The target is the ribonuclease VapC from Betaproteobacteria.

Target sequence: MSEVFLAEPPAIYLTRAPLVVDASLLAACVFGEEERDAAEARLRGFSLHAPGLIDYELTNVAVTRLRRNELTLENAVLALAEFSMMELERHAPVPEEVVTIASRYRLTAYDAAYLWLAGALKAPLATFDRQLASAASDYLGKLPAP

Starting minibinder sequence: DARARLRRRIIRRLREQAEDVSDPEILAFVERLIEAARRGDEAAEEVLAQFLAYAVPPDDGDEDDDDDVIYVPYGTRNLSPEERLRLFADWVRQ

Folding the sequences together gives this model.
Amino acid sequence: MSEVFLAEPPAIYLTRAPLVVDASLLAACVFGEEERDAAEARLRGFSLHAPGLIDYELTNVAVTRLRRNELTLENAVLALAEFSMMELERHAPVPEEVVTIASRYRLTAYDAAYLWLAGALKAPLATFDRQLASAASDYLGKLPAP
Amino acid sequence: DARARLRRRIIRRLREQAEDVSDPEILAFVERLIEAARRGDEAAEEVLAQFLAYAVPPDDGDEDDDDDVIYVPYGTRNLSPEERLRLFADWVRQ
């Protein structure tokens, strides 16, 4: 009964730790790919973050599958509606900072935005893409420890 | 299932990171987390997942897990395994 005077709870217990996630990972969750169970297990317990371009990337996955007759329009609309309801925080990258990263690592602006965001949030990046992970490992590893 | 596989992998990676640790407080912390995760404690499983994502660099030689998500941690490139465990233990206590 004497613990009622705690000034503030620790920050880690108030919020889930942030995790930056890319389109490869979210597509596995959204479109029911074979990696879905592994992807969902790896996302559990985190606060999810991505650059706003994630919306266009996921939409393009659906469009590509429609063109290949791998997905019906009805199922694409349902999957994207579910995606829109996910707890995912979207961020607007800072263009002049993104271009610096893209130039340094020879990435597209789209890929560099993910590195930028993970650095800005001081958070890990989760991805299935080995090339993106390699660039992120060099970039994030060189930044000062929190 | 995918949760059980992830749990076994996390426990393996945690034991690898603790292999040369001599600090008894860090070893006790590691043992408490492993035991809680084995009991199915969901909070302990979340803490272990945070450890893997935040403190453990990607393993270049893990060829047994073809469908694996790669976590790329922030700011841990030049830290020893014991330093990573100590930072994580301090962070969890906050």
């Amino acid at each position: 009964m004497s613990e009622v005077f705690l000034a503030e709870p620790p920050a880690i217990y108030l919020t889930r730790a942030p995790l930056v996630v890319d389109a490869s990972l979210l597509a596995a969750c959204v479109f029911g790919e074979e990696e879905r169970d592994a992807a969902e297990a790896r996302l559990r317990g985190f606060s999810l973050h991505a650059p706003g371009l994630i919306d266009y990337e996921l939409t393009n996955v659906a469009v590509t599958r429609l063109r290949r007759n791998e997905l019906t329009l009805e199922n694409a609309v349902l999957a994207l509606a579910e995606f829109s309801m996910m707890e995912l925080e979207r961020h607007a990258p800072v263009p002049e900072e993104v271009v610096t990263i893209a130039s340094r690592y020879r990435l597209t602006a789209y890929d560099a935005a993910y590195l930028w965001l993970a650095g800005a949030l001081k958070a890990p990046l989760a991805t299935f893409d080995r090339q993106l992970a390699s660039a992120a490992s060099d970039y994030l590893g060189k930044l000062p420890a929190p | 299932d995918a949760r059980a596989r992830l749990r076994r992998r996390i426990i393996r990676r945690l034991r690898e990171q603790a292999e040369d640790v001599s600090d008894p407080e860090i070893l006790a912390f590691v043992e408490r987390l492993i035991e809680a995760a084995r009991r199915g404690d969901e909070a302990a499983e979340e803490v272990l997942a945070q450890f893997l994502a935040y403190a453990v660099p990607p393993d270049d030689g893990d060829e047994d897990d073809d469908d694996d998500v790669i976590y790329v941690p922030y700011g841990t490139r030049n830290l020893s395994p014991e330093e990573r465990l100590r930072l994580f233990a301090d962070w969890v206590r906050q």

All structures and binding outcomes here are computed predictions, not laboratory measurements.

## Design 1

The binder gets alanine in place of Leu6, asparagine in place of Tyr71 and glutamate in place of Gln94, and the modelled interface deteriorates sharply. No reliable pose emerges. In the parent, Leu6 touches target Ala41 and Arg42, while Tyr71 lies against target Leu19, Arg42 and Ala126, so shrinking both probably removes needed packing.

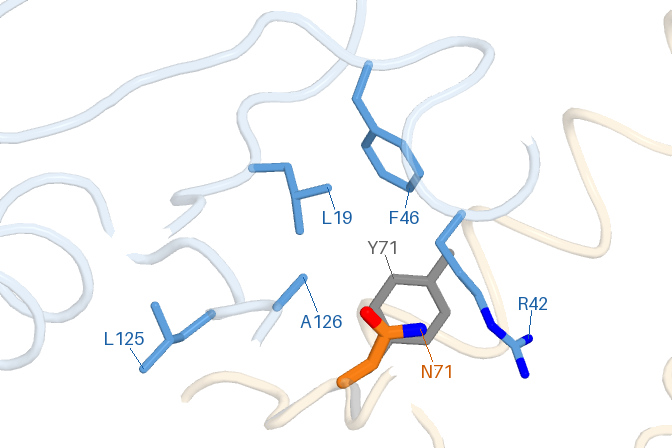
Asparagine (orange) in place of binder Tyr71 (gray), with target residues including Leu19, Arg42 and Ala126 in blue. In every panel, a dashed line is a polar contact in that particular model; the discussion ignores those that don't recur across predictions.

## Design 2

With phenylalanine in place of Leu6, threonine in place of Val69 and tryptophan in place of Tyr74, the binder comes out behind in the prediction. Phe6 keeps leucine's partners, but the more polar Thr69 loses target Ala126. In the binder's loop, Trp74 gains target Ala145 but gives up Gly119, Ala123 and a hydrogen bond to the Pro144 backbone.

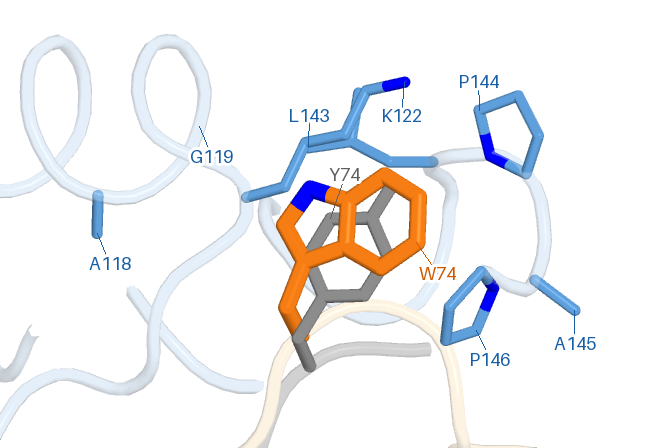
Tryptophan in place of binder Tyr74, near target Gly119, Lys122 and Pro144.

## Design 3

Leucine in place of Ile70 accompanies tryptophan in place of Tyr74, and the modelled interface deteriorates. Leu70 preserves isoleucine's contacts on the binder's strand, whereas Trp74 again loses the bond to target Pro144. That points toward tryptophan, although it is never tested alone.

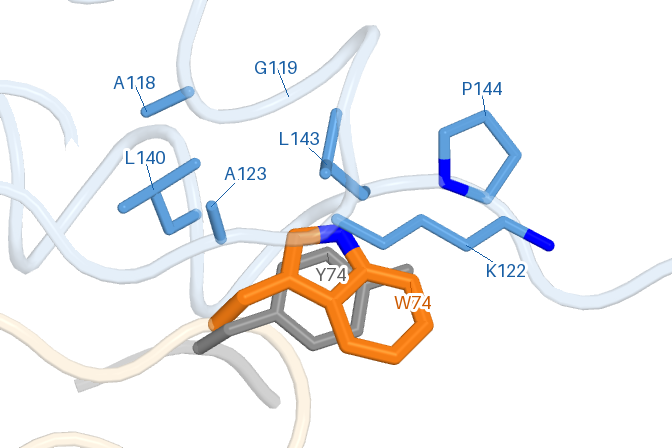
Tryptophan in place of binder Tyr74, near target Lys122, Ala123 and Leu143.

## Design 4

Glutamate in place of Tyr54 and aspartate in place of Val72 put the binder far behind in the prediction, with no dependable pose. The parent's Tyr54 covers target Ala17, Ala123 and Pro124, and its Val72 sits among target Ala133, Ala136, Ser137 and Leu140. These largely nonpolar patches probably cannot compensate a charge for losing its water.

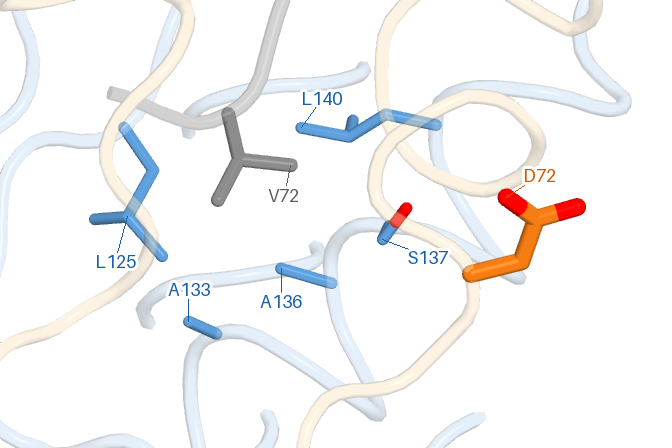
Aspartate in place of binder Val72, overlaid on the parent's pose near target Ala133, Ala136 and Leu140.

## Design 5

Here the binder carries glutamate in place of Val69, glutamine in place of Val72 and aspartate in place of Gln94. The modelled interface deteriorates severely, leaving the placement uncertain. Val69 normally meets target Leu25, Arg42, Ala126 and Phe128, and making both strand valines polar likely removes two hydrophobic anchors.

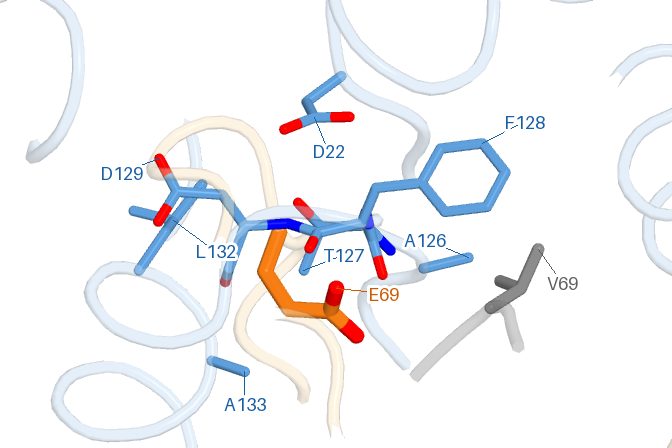
Glutamate in place of binder Val69, overlaid on the parent's pose with target Ala126, Thr127 and Phe128.

## Design 6

Histidine in place of Ala53, with tryptophan in place of Gln94, comes out far behind in the prediction. Without a trustworthy pose, only the parent offers clues. Its Ala53 fits against target Phe46 and Pro124, where a ring may be too large, while its Gln94 only grazes the target.

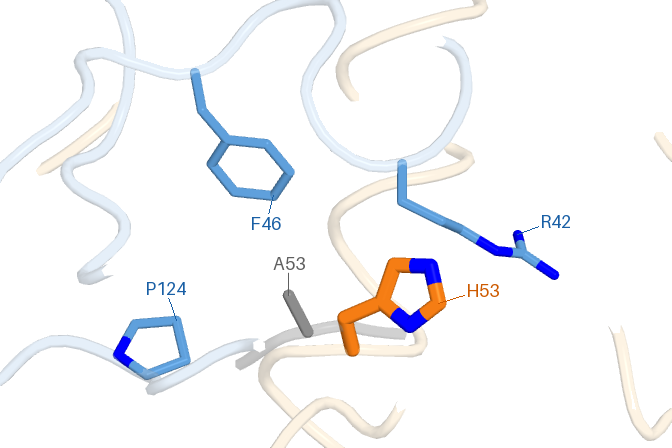
Histidine in place of binder Ala53, with target Arg42, Phe46 and Pro124.

## Design 7

The binder gets phenylalanine in place of Tyr71 and methionine in place of Val92, and the modelled interface improves. Phe71 loses tyrosine's hydrogen bond to the target Arg42 backbone, but keeps its packing and adds target Phe46, suggesting that the ring matters more than the hydroxyl. Where Val92 only brushes target Ile12 and Tyr13, the longer Met92 reaches target Leu6 and Pro9. Either mutation could be responsible, and both carry forward.

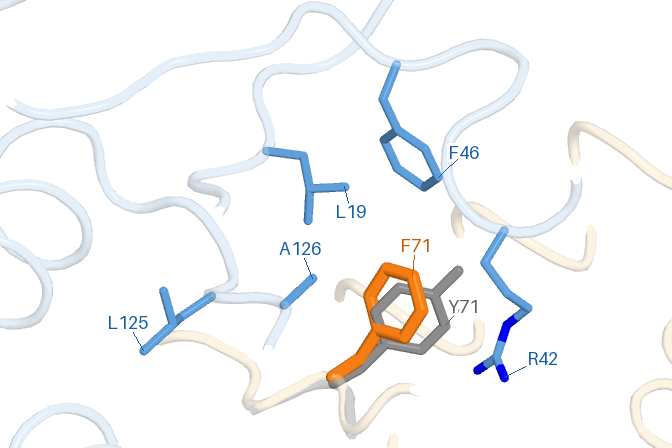
Phenylalanine in place of binder Tyr71, among target Leu19, Arg42, Phe46 and Ala126.

## Design 8

With alanine in place of both Asp66 and Val72, the binder falls behind in the prediction. Ala66 cannot keep the salt bridge to target Arg130. Ala72 retains its backbone bond to target Leu125 but no longer reaches Ala133, so either loss may contribute.

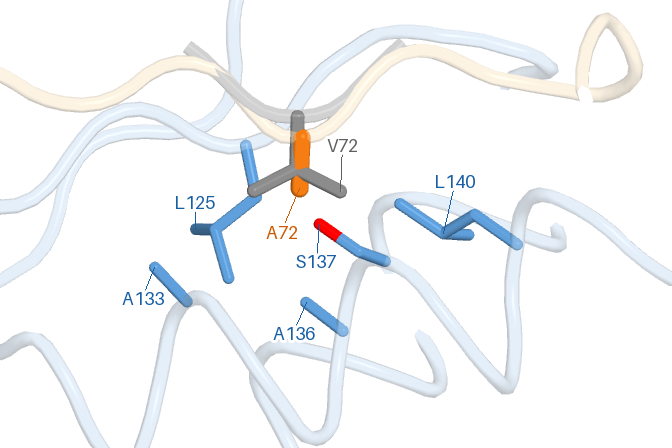
Alanine in place of binder Val72, near target Leu125, Ala133 and Ala136.

## Design 9

This design combines histidine in place of Ala2, lysine in place of Phe71 and isoleucine in place of Trp91. The modelled interface deteriorates greatly, and no convincing pose remains. The parent's Ala2 touches target Asp37 and Ala38, and its Trp91 touches target Tyr13. Those contacts may suffer, but a likely problem is lysine's charge in the greasy site between target Leu19 and Phe46.

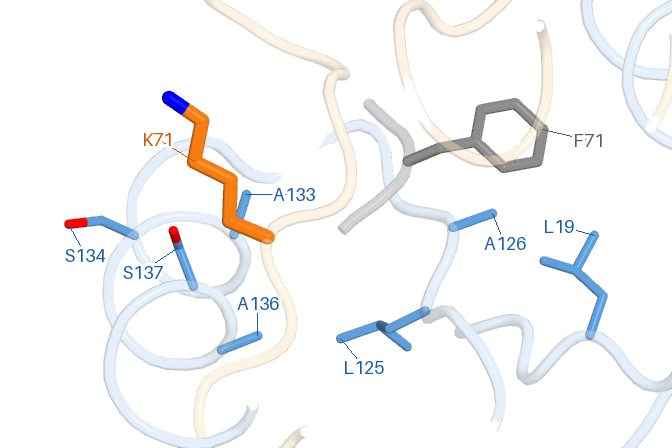
Lysine in place of binder Phe71, overlaid on the parent's pose with target Leu19, Leu125 and Ala126.

## Design 10

Glutamine in place of Arg32 and asparagine in place of Ala49 bring the binder out ahead in the prediction. Ala49 hardly reaches target Phe46, whereas Asn49 rests against it and hydrogen-bonds to target Arg42 and the backbones of Ala41 and Arg44. An amide plausibly suits this helix end, where backbone groups are available. Binder position 32 trades contact with target Glu3 for a bond to the Ser2 backbone. Both mutations join the parent, their contributions unresolved.

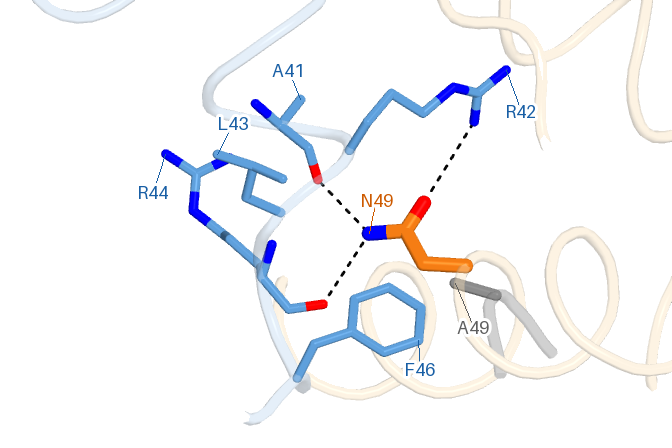
Asparagine in place of binder Ala49, beside target Ala41, Arg42, Arg44 and Phe46.

## Design 11

The binder takes valine in place of Ala2, alanine in place of Val47 and isoleucine in place of Val69, and the modelled interface deteriorates. Val2 picks up target Asp37, and Ile69 exchanges target Ala126 for Ala39. Possibly outweighing these, Ala47 loses target Tyr13, binder Asn49 loses some contacts, and the salt bridge from binder Glu45 to target Arg44 disappears.

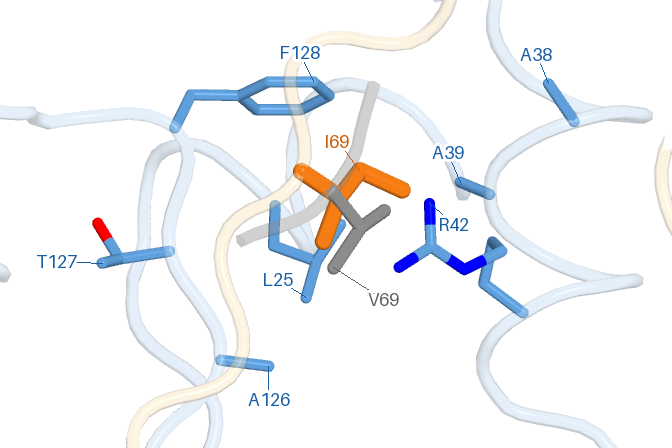
Isoleucine in place of binder Val69, among target Leu25, Ala39, Arg42 and Phe128.

## Design 12

Asparagine in place of Ala43, paired with alanine in place of Ile70, leaves the binder far behind in the prediction. Asn43 gains contact with target Tyr13. Ala70 still bonds to the target Thr127 backbone but loses the packing against Arg130 and Ala133, suggesting that strand pairing alone is insufficient. Binder Asn49 also sheds hydrogen bonds.

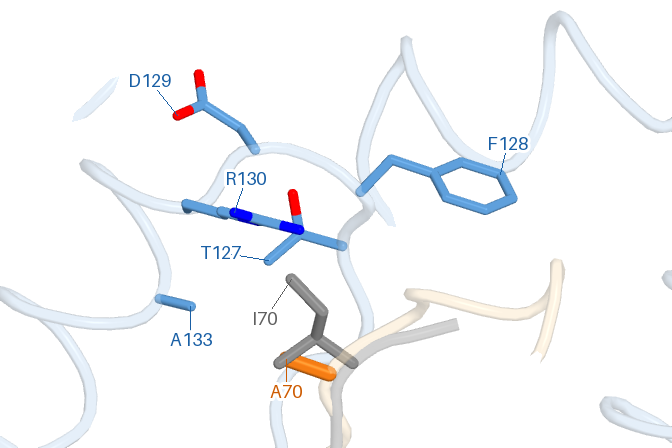
Alanine in place of binder Ile70, near target Thr127, Arg130 and Ala133.

## Design 13

With aspartate in place of Glu31, glycine in place of Asp68 and isoleucine in place of Val69, the modelled interface improves. Binder Ile69 trades target Ala126 for Ala38 and Ala39, and its backbone bonds to target Arg42. Binder position 31 has no stable contact before or after, and position 68 only skims the target. Since Ile69 also appears in design 11, its value may depend on context; perhaps the flexible glycine helps it settle. All three mutations carry forward.

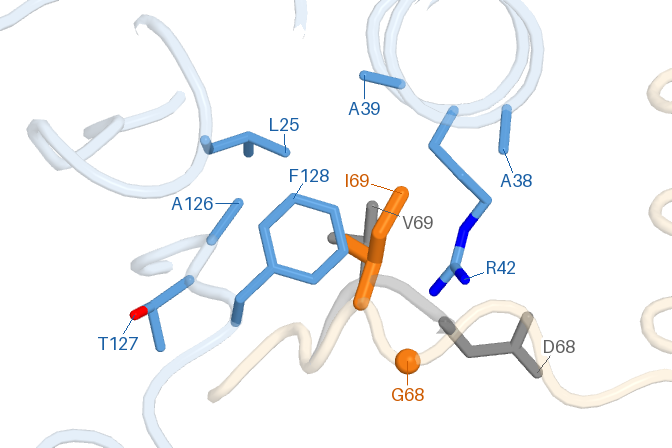
Isoleucine in place of binder Val69 and glycine in place of Asp68, near target Leu25, Ala38, Ala39 and Phe128.

## Design 14

Glutamate in place of Leu52 and tyrosine in place of Pro58 set the binder behind in the prediction. Neither original residue has a steady partner, while Glu52 forms a salt bridge with target Arg42 and Tyr58 meets target Ala133 and Ser137. However, binder Asp67 and Trp91 lose their packing against target Arg42 and Tyr13, respectively. These mixed changes do not clearly explain the result.

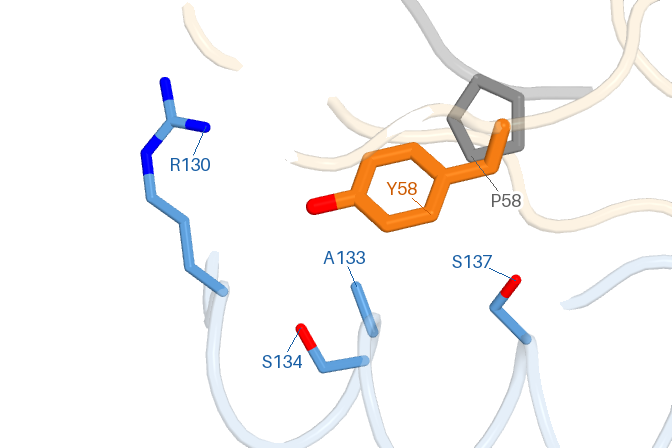
Tyrosine in place of binder Pro58, near target Arg130, Ala133 and Ser137.

## Design 15

Tyrosine in place of Pro58 returns alongside alanine in place of Ile70, and the modelled interface deteriorates sharply. Binder Tyr58 bonds to target Arg130 and touches Ala133 and Ser137, but apparently cannot replace isoleucine's lost packing there. Both designs containing Ala70 drop heavily, which strengthens the case for a bulky side chain.

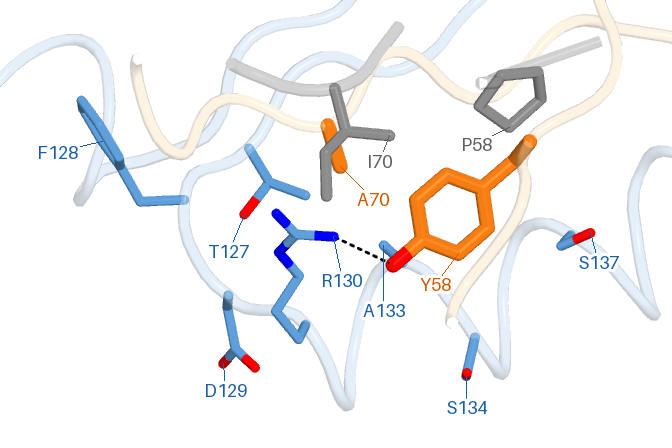
Alanine in place of binder Ile70 and tyrosine in place of Pro58, near target Arg130, Ala133 and Ser137.

## Design 16

A binder with phenylalanine in place of Leu6, threonine in place of Tyr54 and methionine in place of Ile69 comes out far behind in the prediction. Phe6 only grazes target Ala41 and Arg42, and Met69 loses target Ala38. The likeliest cause is the small Thr54, which keeps target Pro124 but loses Ala17, Phe46, Ala123 and Pro18, including the hydrogen bond to that proline's backbone.

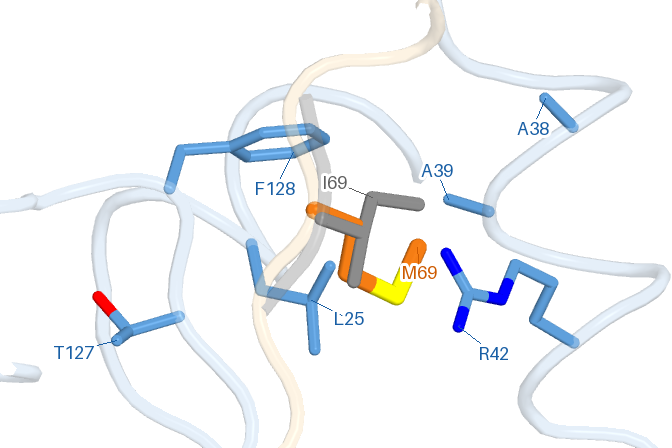
Methionine in place of binder Ile69, among target Leu25, Ala38, Ala39 and Phe128.

## What the predictions favor

Design 13 is the best overall, with a confidently modelled interface far ahead of the start. It carries Asp31, Gln32, Asn49, Gly68, Ile69, Phe71 and Met92.

Final sequence: DARARLRRRIIRRLREQAEDVSDPEILAFVDQLIEAARRGDEAAEEVLNQFLAYAVPPDDGDEDDDDGIIFVPYGTRNLSPEERLRLFADWMRQ

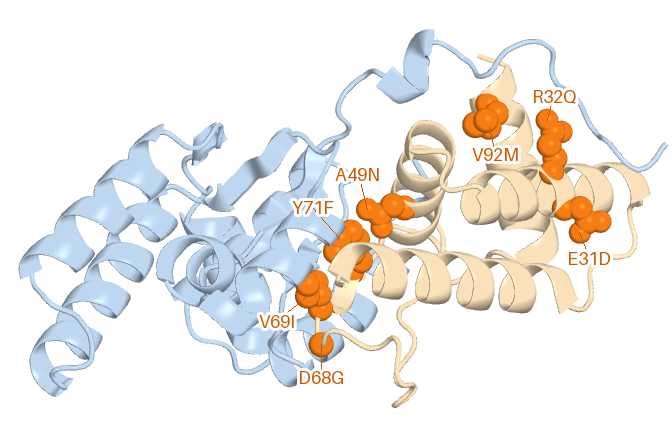
The final complex, with the target pale blue, the binder pale orange and side chains that differ from the start as orange spheres.

The predictions favor a binder strand that pairs with the backbone of target Leu125 and Thr127 and carries hydrophobic side chains: branched aliphatic residues at 69, 70 and 72, and an aromatic ring at 71. Binder Tyr54 and Tyr74 flank it, combining packing with hydrogen bonds to the backbones of target Pro18 and Pro144. The best model also has a small residue at binder position 53, an amide at 49 facing target Arg42, and nonpolar residues at 47, 91 and 92 near target Pro10 and Tyr13.

The predictions disfavor charged or polar side chains on the strand, alanine at 70 or 72, bulk at 53, glutamate or threonine at 54, and tryptophan at 74. Because every design changes several residues, each preference remains an inference.